Tuning a nanobody against a Clostridium botulinum CHAP domain protein

The target is a CHAP domain-containing protein from Clostridium botulinum, and the sequence used here may be just one domain of it. The site combines a set of strands, carrying both hydrophobic and polar side chains, with a mostly polar loop.

Target sequence: MNKRRGLIQYRNGENEKPKVDDLLVFTDTEFGHVVIVTEVGDDYIEVIQQNMGSSSRDKFTLKYKNKKYFIGGKRSPAGWLRKANYN

The binder is a 116-residue nanobody, which starts as: QVQLVESGGGLVQPRGSLRLSCAASGFIFEFYRMSWYRQAPGKEREMVSTISPKGNSTNYSDSVKGRFTISRDNAKNTVYLHMNSLKPEDTAVYYCNARLLGLNPWGQGTQVTVSS

Backbone model:
């Protein structure tokens, strides 16, 4: 049985760039959807999300300003989670 | 390190009121759905109330609906349970819980005793 690893939490609009496999956290709904980063471009983020046995792709803007990264568009996540490496 | 610390429990008369607080640290509080659970001696732990990350959606068990109010202050990393019209059957240890995906930290609990 694989042990659960820790997740590092990053706020949207801070100095850590989102990466492939990060989980975007949306706090504008009670339950939210799992949204996994599948591609990071210069000015966009692509994701896939699971929703009640189905999946869909979506696209967000990525902006870099004053050494900070902002994911936005129609919705903005509160931040993202990243799997921590074990030492 | 992740911590949830409950406070505000105590001994209270029937039909009295208490406000519980749960102070959170070590994680980004506003990402998490927050809940209160309680466990009376010899009983299973049961959900009391839950509140969405932004505080705009709440849910209550039938046993407390209309008497208890959950709220949160994301600037203070604190969730509250305002308990009114307390009954002896509300006697329990009350636990604060945070949830985000598979992350599920718990507090150590605070005792609420309603005299019969």

Residues are numbered sequentially along each chain, not by an antibody scheme. Every structure here is a prediction, and every effect on binding is computed from those models rather than measured.

In the starting model, the binder's CDR1 loop lies against the strands, around target Gln9, Arg11 and a hydrophobic patch of Val25, Ala78, Gly79 and Leu81. CDR2 meets the target loop running from Thr27 to Phe31, while the leucines of CDR3 rest on target Leu7, Val34 and Leu81. Each step makes substitutions in the template, meaning the best binder so far.

1. What happens with Glu30Val, Phe31Leu and Gly102Tyr together? Result: the variant is predicted to bind worse, so the template stays. Binder Val30 gives up the salt bridge to target Arg11, and Leu31 keeps target Val25 and Ala78 but loses Gly79 and Leu81. In CDR3, Tyr102 gains packing against target Arg4 and Leu7 and a hydrogen bond to the Arg5 backbone. The lost charge pair may outweigh those gains, but the substitutions cannot be judged separately.

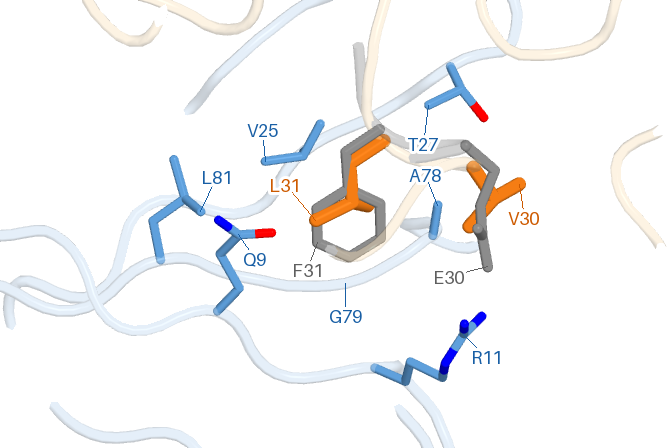
Phe31Leu and Glu30Val near target Arg11, Val25, Ala78 and Leu81, with old side chains in gray, new ones in orange and target residues in blue. These views use one predicted model apiece and draw its polar contacts as dashes; some don't hold up in repeat predictions, and the text doesn't count them.

2. How does Tyr32His in CDR1 fare? Result: it is predicted to bind far worse and is dropped. Binder Tyr32 both lies against target Gln9 and hydrogen bonds to it, whereas the histidine variant cannot be placed reliably on the target. The shorter side chain may be unable to reach the same partner.

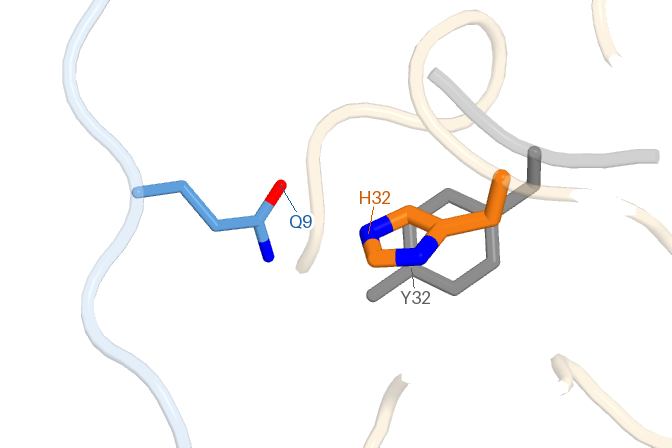
Tyr32His beside target Gln9.

3. What about Glu30Ser, Phe31Ile and Lys54Gly? Result: predicted binding is far worse, and the template is unchanged. In the template, binder Glu30 pairs with target Arg11, binder Phe31 covers the hydrophobic patch, and Lys54 leans on target Thr27 and Asp28. The variant has no dependable pose. Removing a charge pair while reshaping the side chain on the patch and loosening CDR2 may disturb too much at once.

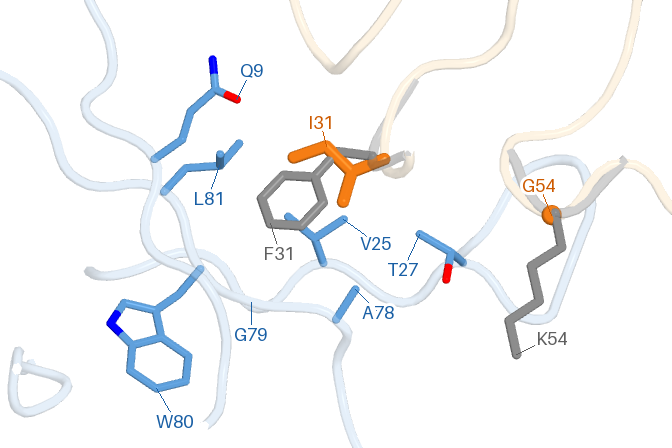
Phe31Ile and Lys54Gly laid onto the template's pose, near target Val25, Thr27, Ala78 and Leu81.

4. What do Glu30Arg, Ser57Val and Leu101Ile do? Result: this combination is predicted to bind far worse and is set aside. No trustworthy complex emerges, so only the old contacts offer clues. Binder Arg30 would put a positive charge beside target Arg11, Val57 lacks a hydroxyl to hydrogen bond with target Glu30, and Ile101 changes the shape presented to target Val34. Any of these could contribute.

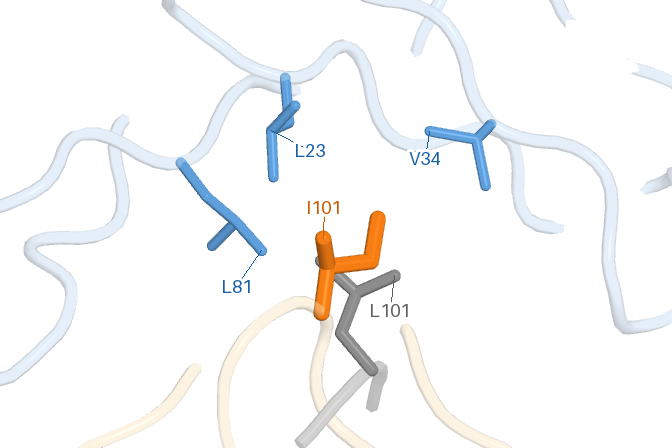
Leu101Ile with target Leu23, Val34 and Leu81.

5. Does Phe27Tyr, which adds a hydroxyl in CDR1, make a difference? Result: the nanobody is predicted to bind worse, so Phe27 stays. Either ring only grazes target Gln9, and the contacts do not explain the decline.

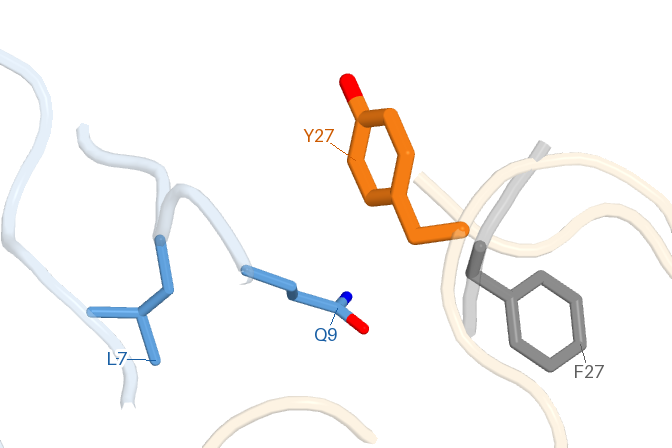
Phe27Tyr near target Leu7 and Gln9.

6. What follows from Pro53Gly in CDR2? Result: the variant is predicted to bind better and becomes the template. Where the proline simply rests against target Thr27, glycine makes a backbone-to-backbone hydrogen bond with it. Binder Lys54 gains the same kind of bond to Thr27, Asn56 bonds to the backbone of target Asp28, and binder Phe31 picks up target Gln9. Proline is rigid and has no backbone NH, so replacing it plausibly lets the two loops line up their main chains.

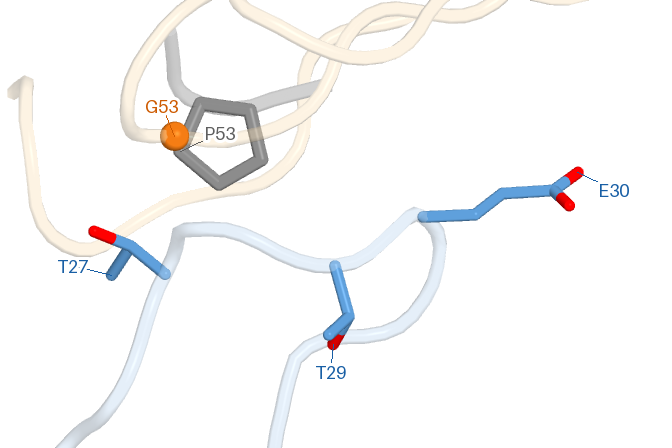
Pro53Gly with target Thr27, Thr29 and Glu30.

7. How does the template respond to Phe27Tyr, Tyr32Asp and Asn56Lys? Result: with these it is predicted to bind far worse, and none is kept. The variant's placement is uncertain. It replaces binder Tyr32 and Asn56, the hydrogen-bonding partners of target Gln9 and Asp28 respectively, which may be costly. It also includes the peripheral Phe27Tyr, already unfavorable alone in step 5.

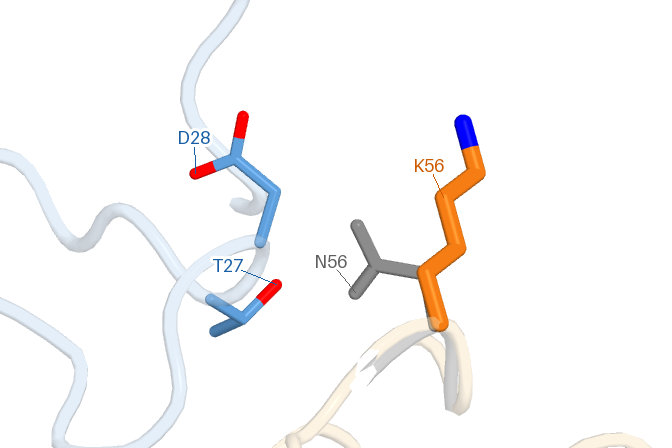
Asn56Lys laid onto the template's pose, beside target Thr27 and Asp28.

8. What does Asn56Gly do by itself? Result: it is predicted to bind far worse, so Asn56 remains. The asparagine sits against target Asp28 and hydrogen bonds to its backbone, while glycine makes no lasting contact. The cost may come from that loss or from extra flexibility in CDR2, which would now have glycines at 53, 55 and 56.

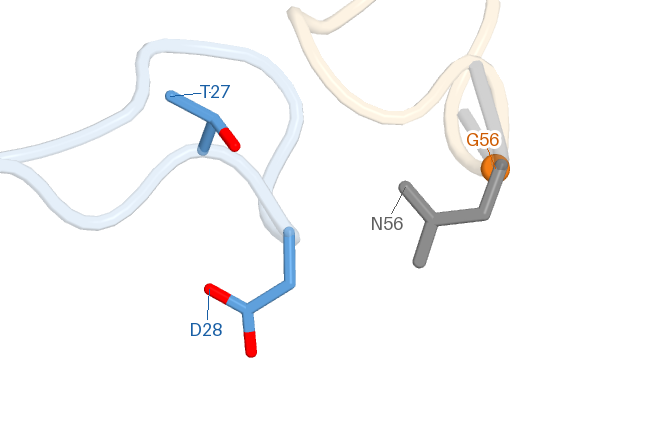
Asn56Gly next to target Thr27 and Asp28.

9. What is the effect of Ile28Asp in CDR1? Result: predicted binding is far worse, and Ile28 is retained. The isoleucine stretches across target Gln9, Tyr10 and Arg11, with its backbone hydrogen bonded to Gln9. With aspartate, the model settles on no convincing arrangement. A small charged group is probably a poor replacement for that broad nonpolar contact along the strand.

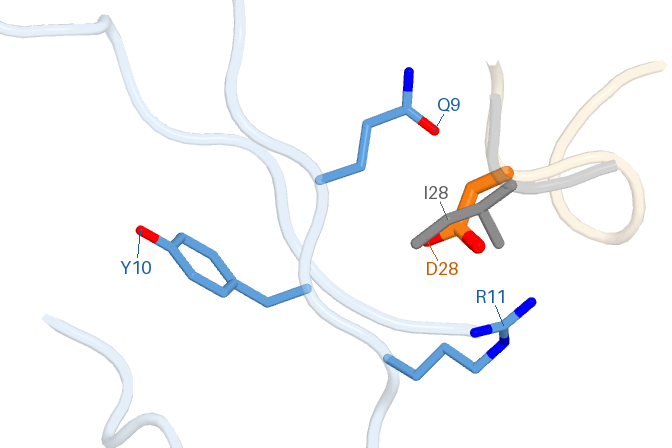
Ile28Asp laid onto the template's pose, with target Gln9, Tyr10 and Arg11.

10. How do Arg33His, Lys54Tyr and Leu101Ile perform together? Result: the variant is predicted to bind far worse and is discarded. Binder His33 keeps the contact with target Phe31, adds Thr27, and hydrogen bonds to the backbone of target Thr29, Glu30 and Gly32. Tyr54 retains the main-chain bond to target Thr27 and lies against Asp28 and Ala78. Ile101 still meets target Val34, and the backbone of binder Glu30 gains a bond to Thr27. These contacts do not explain the outcome, a reminder that a busier interface need not be a better one.

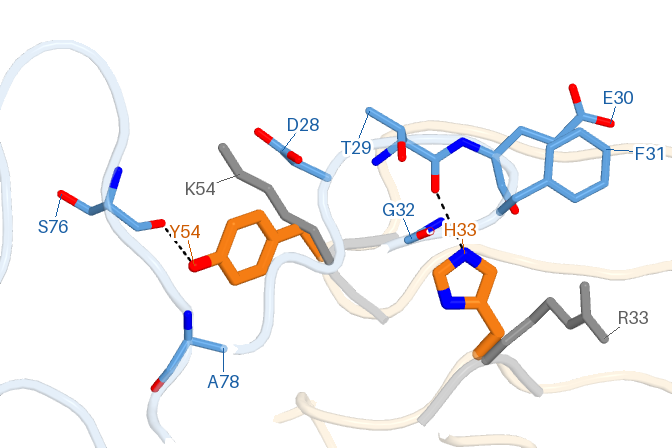
Arg33His and Lys54Tyr with target Asp28, Thr29, Glu30, Phe31, Gly32 and Ala78.

11. What comes of Ile28Thr, Gly53Pro and Lys54Gly? Result: this version is predicted to bind far worse, leaving the template as it is. There is no reliable pose to inspect. Threonine offers less nonpolar surface to the target strand from Gln9 to Arg11, and the other substitutions alter the CDR2 residues whose backbones bond to target Thr27. Undoing step 6 probably accounts for part of the loss.

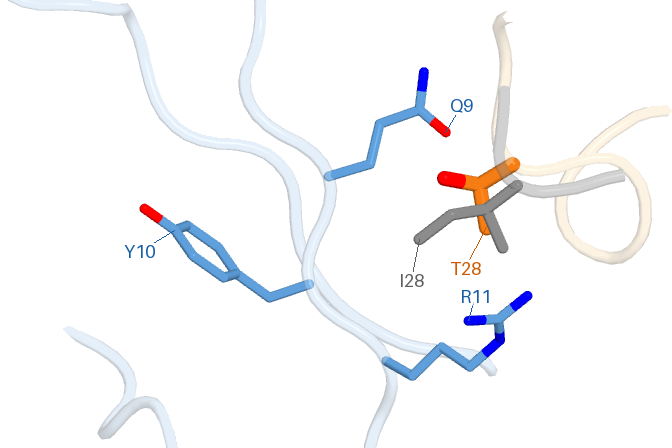
Ile28Thr laid onto the template's pose, along target Gln9, Tyr10 and Arg11.

12. What about Phe31Leu on its own? Result: it is predicted to bind better and is carried forward. Binder Leu31 holds target Gln9, Val25, Ala78 and Gly79, though it no longer reaches Leu81. Its neighbors Glu30 and Tyr32 gain packing against target Arg11 and Gln9 respectively. The Lys54 backbone adds a hydrogen bond to target Thr27, while binder Arg33 loses target Phe31. The smaller side chain may let CDR1 settle more snugly. Step 1 includes this same substitution, so the decline there may reflect its companions or the earlier template.

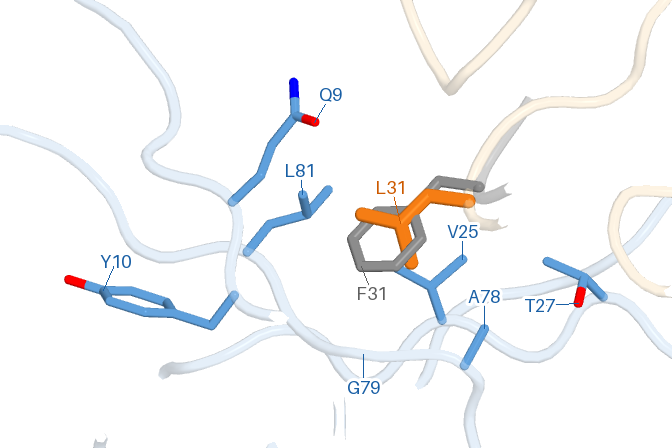
Phe31Leu among target Gln9, Val25, Ala78, Gly79 and Leu81.

13. How does Leu31Gln compare? Result: glutamine is predicted to bind far worse, and leucine stays. The variant cannot be positioned with confidence. Glutamine is similar in size but polar, and target Val25, Ala78 and Gly79 offer no side-chain partners for its amide, so burying it is probably costly.

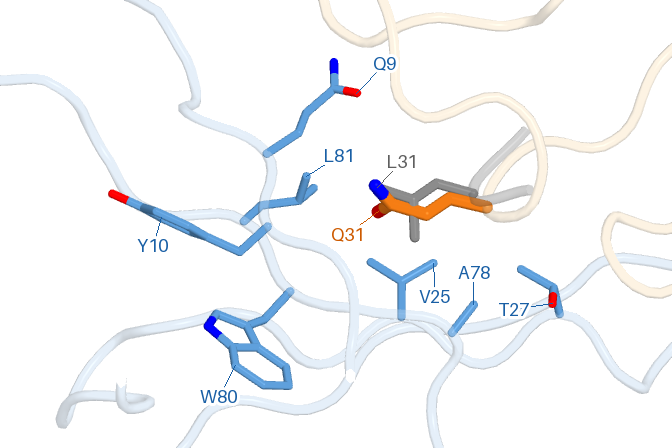
Leu31Gln laid onto the template's pose, near target Gln9, Val25, Ala78 and Leu81.

14. What happens with Gly53Lys? Result: the binder is predicted to bind far worse, so Gly53 is kept. In the current template, this glycine only brushes target Thr27, yet the lysine variant finds no clear binding mode. The position may need a very small residue, or a backbone shape that glycine adopts more easily than lysine or proline.

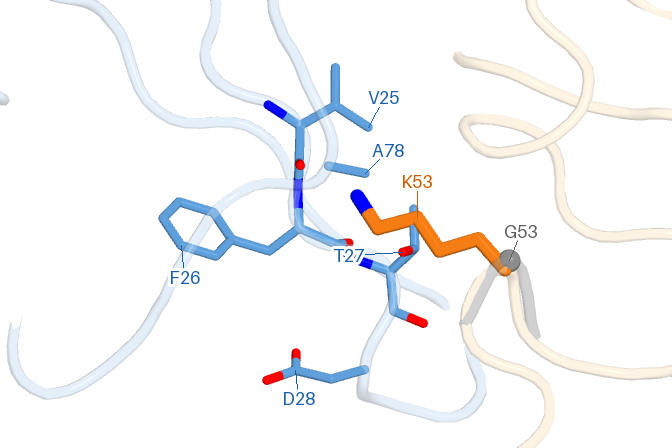
Gly53Lys laid onto the template's pose, near target Val25, Phe26, Thr27 and Asp28.

15. And Ser52His, one position earlier? Result: predicted binding is far worse, and the substitution is dropped. Binder Ser52 makes only glancing contact with target Thr27, Thr29 and Glu30, and the histidine variant yields no dependable complex. A bulky ring may not fit between CDR2 and the target loop.

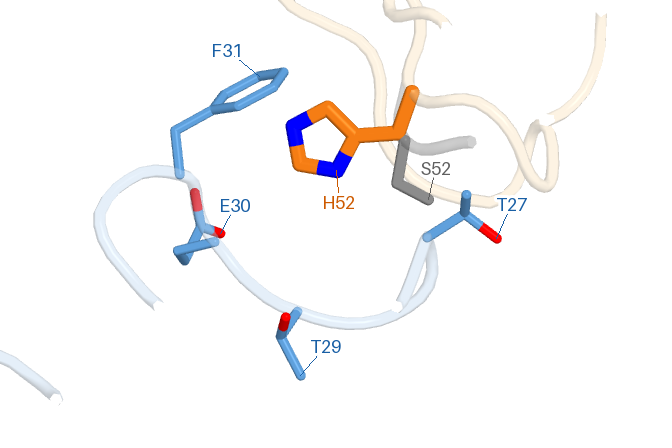
Ser52His with target Thr27, Thr29, Glu30 and Phe31.

16. What do Glu30Tyr, Leu31Phe and Tyr32Phe do to CDR1? Result: the variant is predicted to bind far worse and is not adopted. Binder Tyr30 trades the salt bridge with target Arg11 for contact with Ala78, and Phe32 touches target Gln9 and Leu81 but loses the hydrogen bond. Binder Phe31 spreads over the patch and the strand from Gln9 to Arg11. Elsewhere, binder Arg33 and Gly53 gain contacts with the target loop, while Ile28, Lys54 and Asn56 lose some of theirs. Added aromatic packing apparently does not make up for the lost polar interactions.

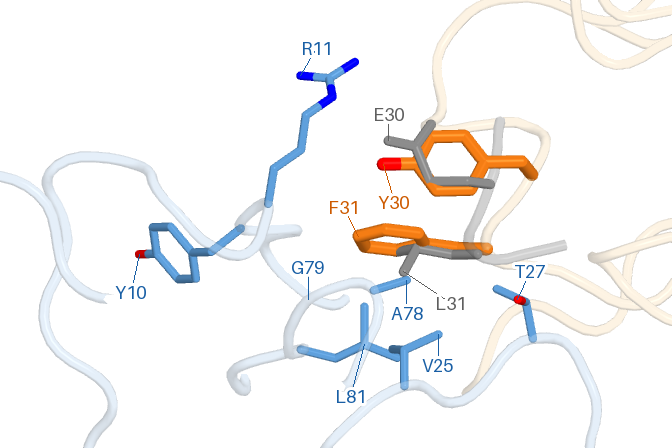
Leu31Phe and Glu30Tyr with target Tyr10, Arg11, Val25, Ala78 and Leu81.

17. What does Lys54Ala change? Result: it is predicted to bind about as well as the template, which keeps Lys54. Alanine preserves the backbone hydrogen bonds to target Thr27 and the packing against Asp28. This suggests that the position works mainly through its main chain and the base of its side chain, with little help from the charge.

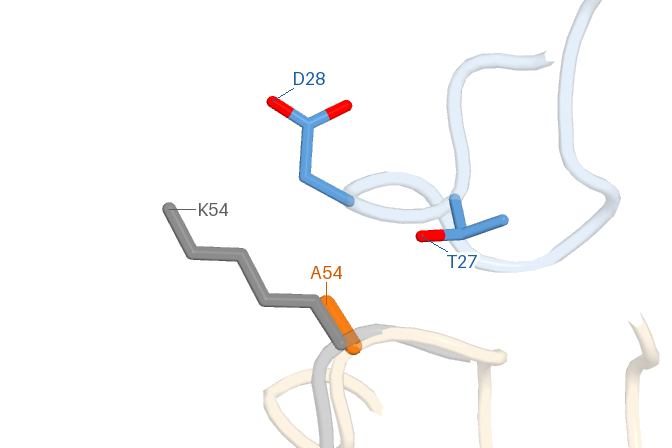
Lys54Ala beside target Thr27 and Asp28.

18. How do Ser52Asn, Gly102Asp and Leu103Met fare? Result: together they are predicted to bind better, and all three enter the template. Binder Asn52 turns serine's light touch into hydrogen bonds with the backbone of target Thr27 and Thr29, plus packing against Thr29 and Glu30. Asp102 forms a salt bridge with target Arg4, where glycine has no stable contact. Met103, like the leucine it replaces, only skims the surface. Meanwhile, binder Lys54 loses the bond gained in step 12, and Asn56 lets go of target Asp28. The new polar contacts plausibly drive the gain, though no substitution is tested alone.

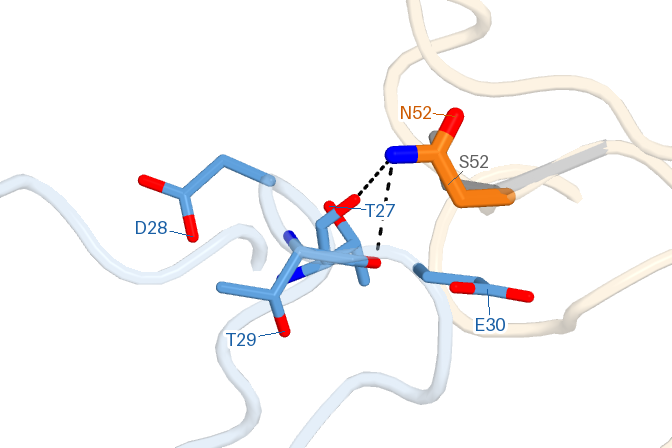
Ser52Asn with target Thr27, Asp28, Thr29 and Glu30.

The best design comes from step 18. It carries Ser52Asn, Gly102Asp and Leu103Met on top of Pro53Gly and Phe31Leu, has a confidently modelled interface, and is predicted to bind far better than the starting nanobody.

Final sequence: QVQLVESGGGLVQPRGSLRLSCAASGFIFELYRMSWYRQAPGKEREMVSTINGKGNSTNYSDSVKGRFTISRDNAKNTVYLHMNSLKPEDTAVYYCNARLLDMNPWGQGTQVTVSS

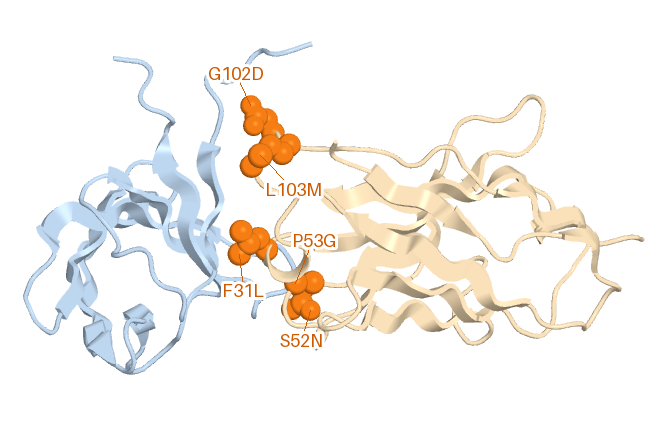
The whole final complex, with the target in pale blue, the binder in pale orange and the side chains that differ from the start as orange spheres.

So what does this target want from a binder? Along the strands, the predictions favor a CDR1 that mixes nonpolar packing with specific polar partners. Binder Ile28 lies along target Gln9 to Arg11, and Leu31 covers the patch at Val25, Ala78 and Gly79. Binder Tyr32 hydrogen bonds to target Gln9, and binder Glu30 pairs with target Arg11, although Glu30 is only ever replaced alongside other residues.

At the target loop, the predictions favor a CDR2 that can bond to exposed backbone, with asparagine at 52, glycine at 53 and the main chain of 54, where lysine and alanine serve about equally. Asparagine is preferred to glycine at 56, even though its contact with target Asp28 is absent from the final model, and binder Asn59 hydrogen bonds to target Glu30. In CDR3, the favored design places Leu100 on target Val25 and Leu81, Leu101 on Val34, and an acidic residue at 102 opposite Arg4.

The predictions argue against aspartate at binder position 28, glutamine at 31, histidine at 32 and tyrosine at 27. They also disfavor bulky side chains at 52 or 53, proline at 53, and trading the salt bridge and hydrogen bonding of CDR1 for more aromatic surface.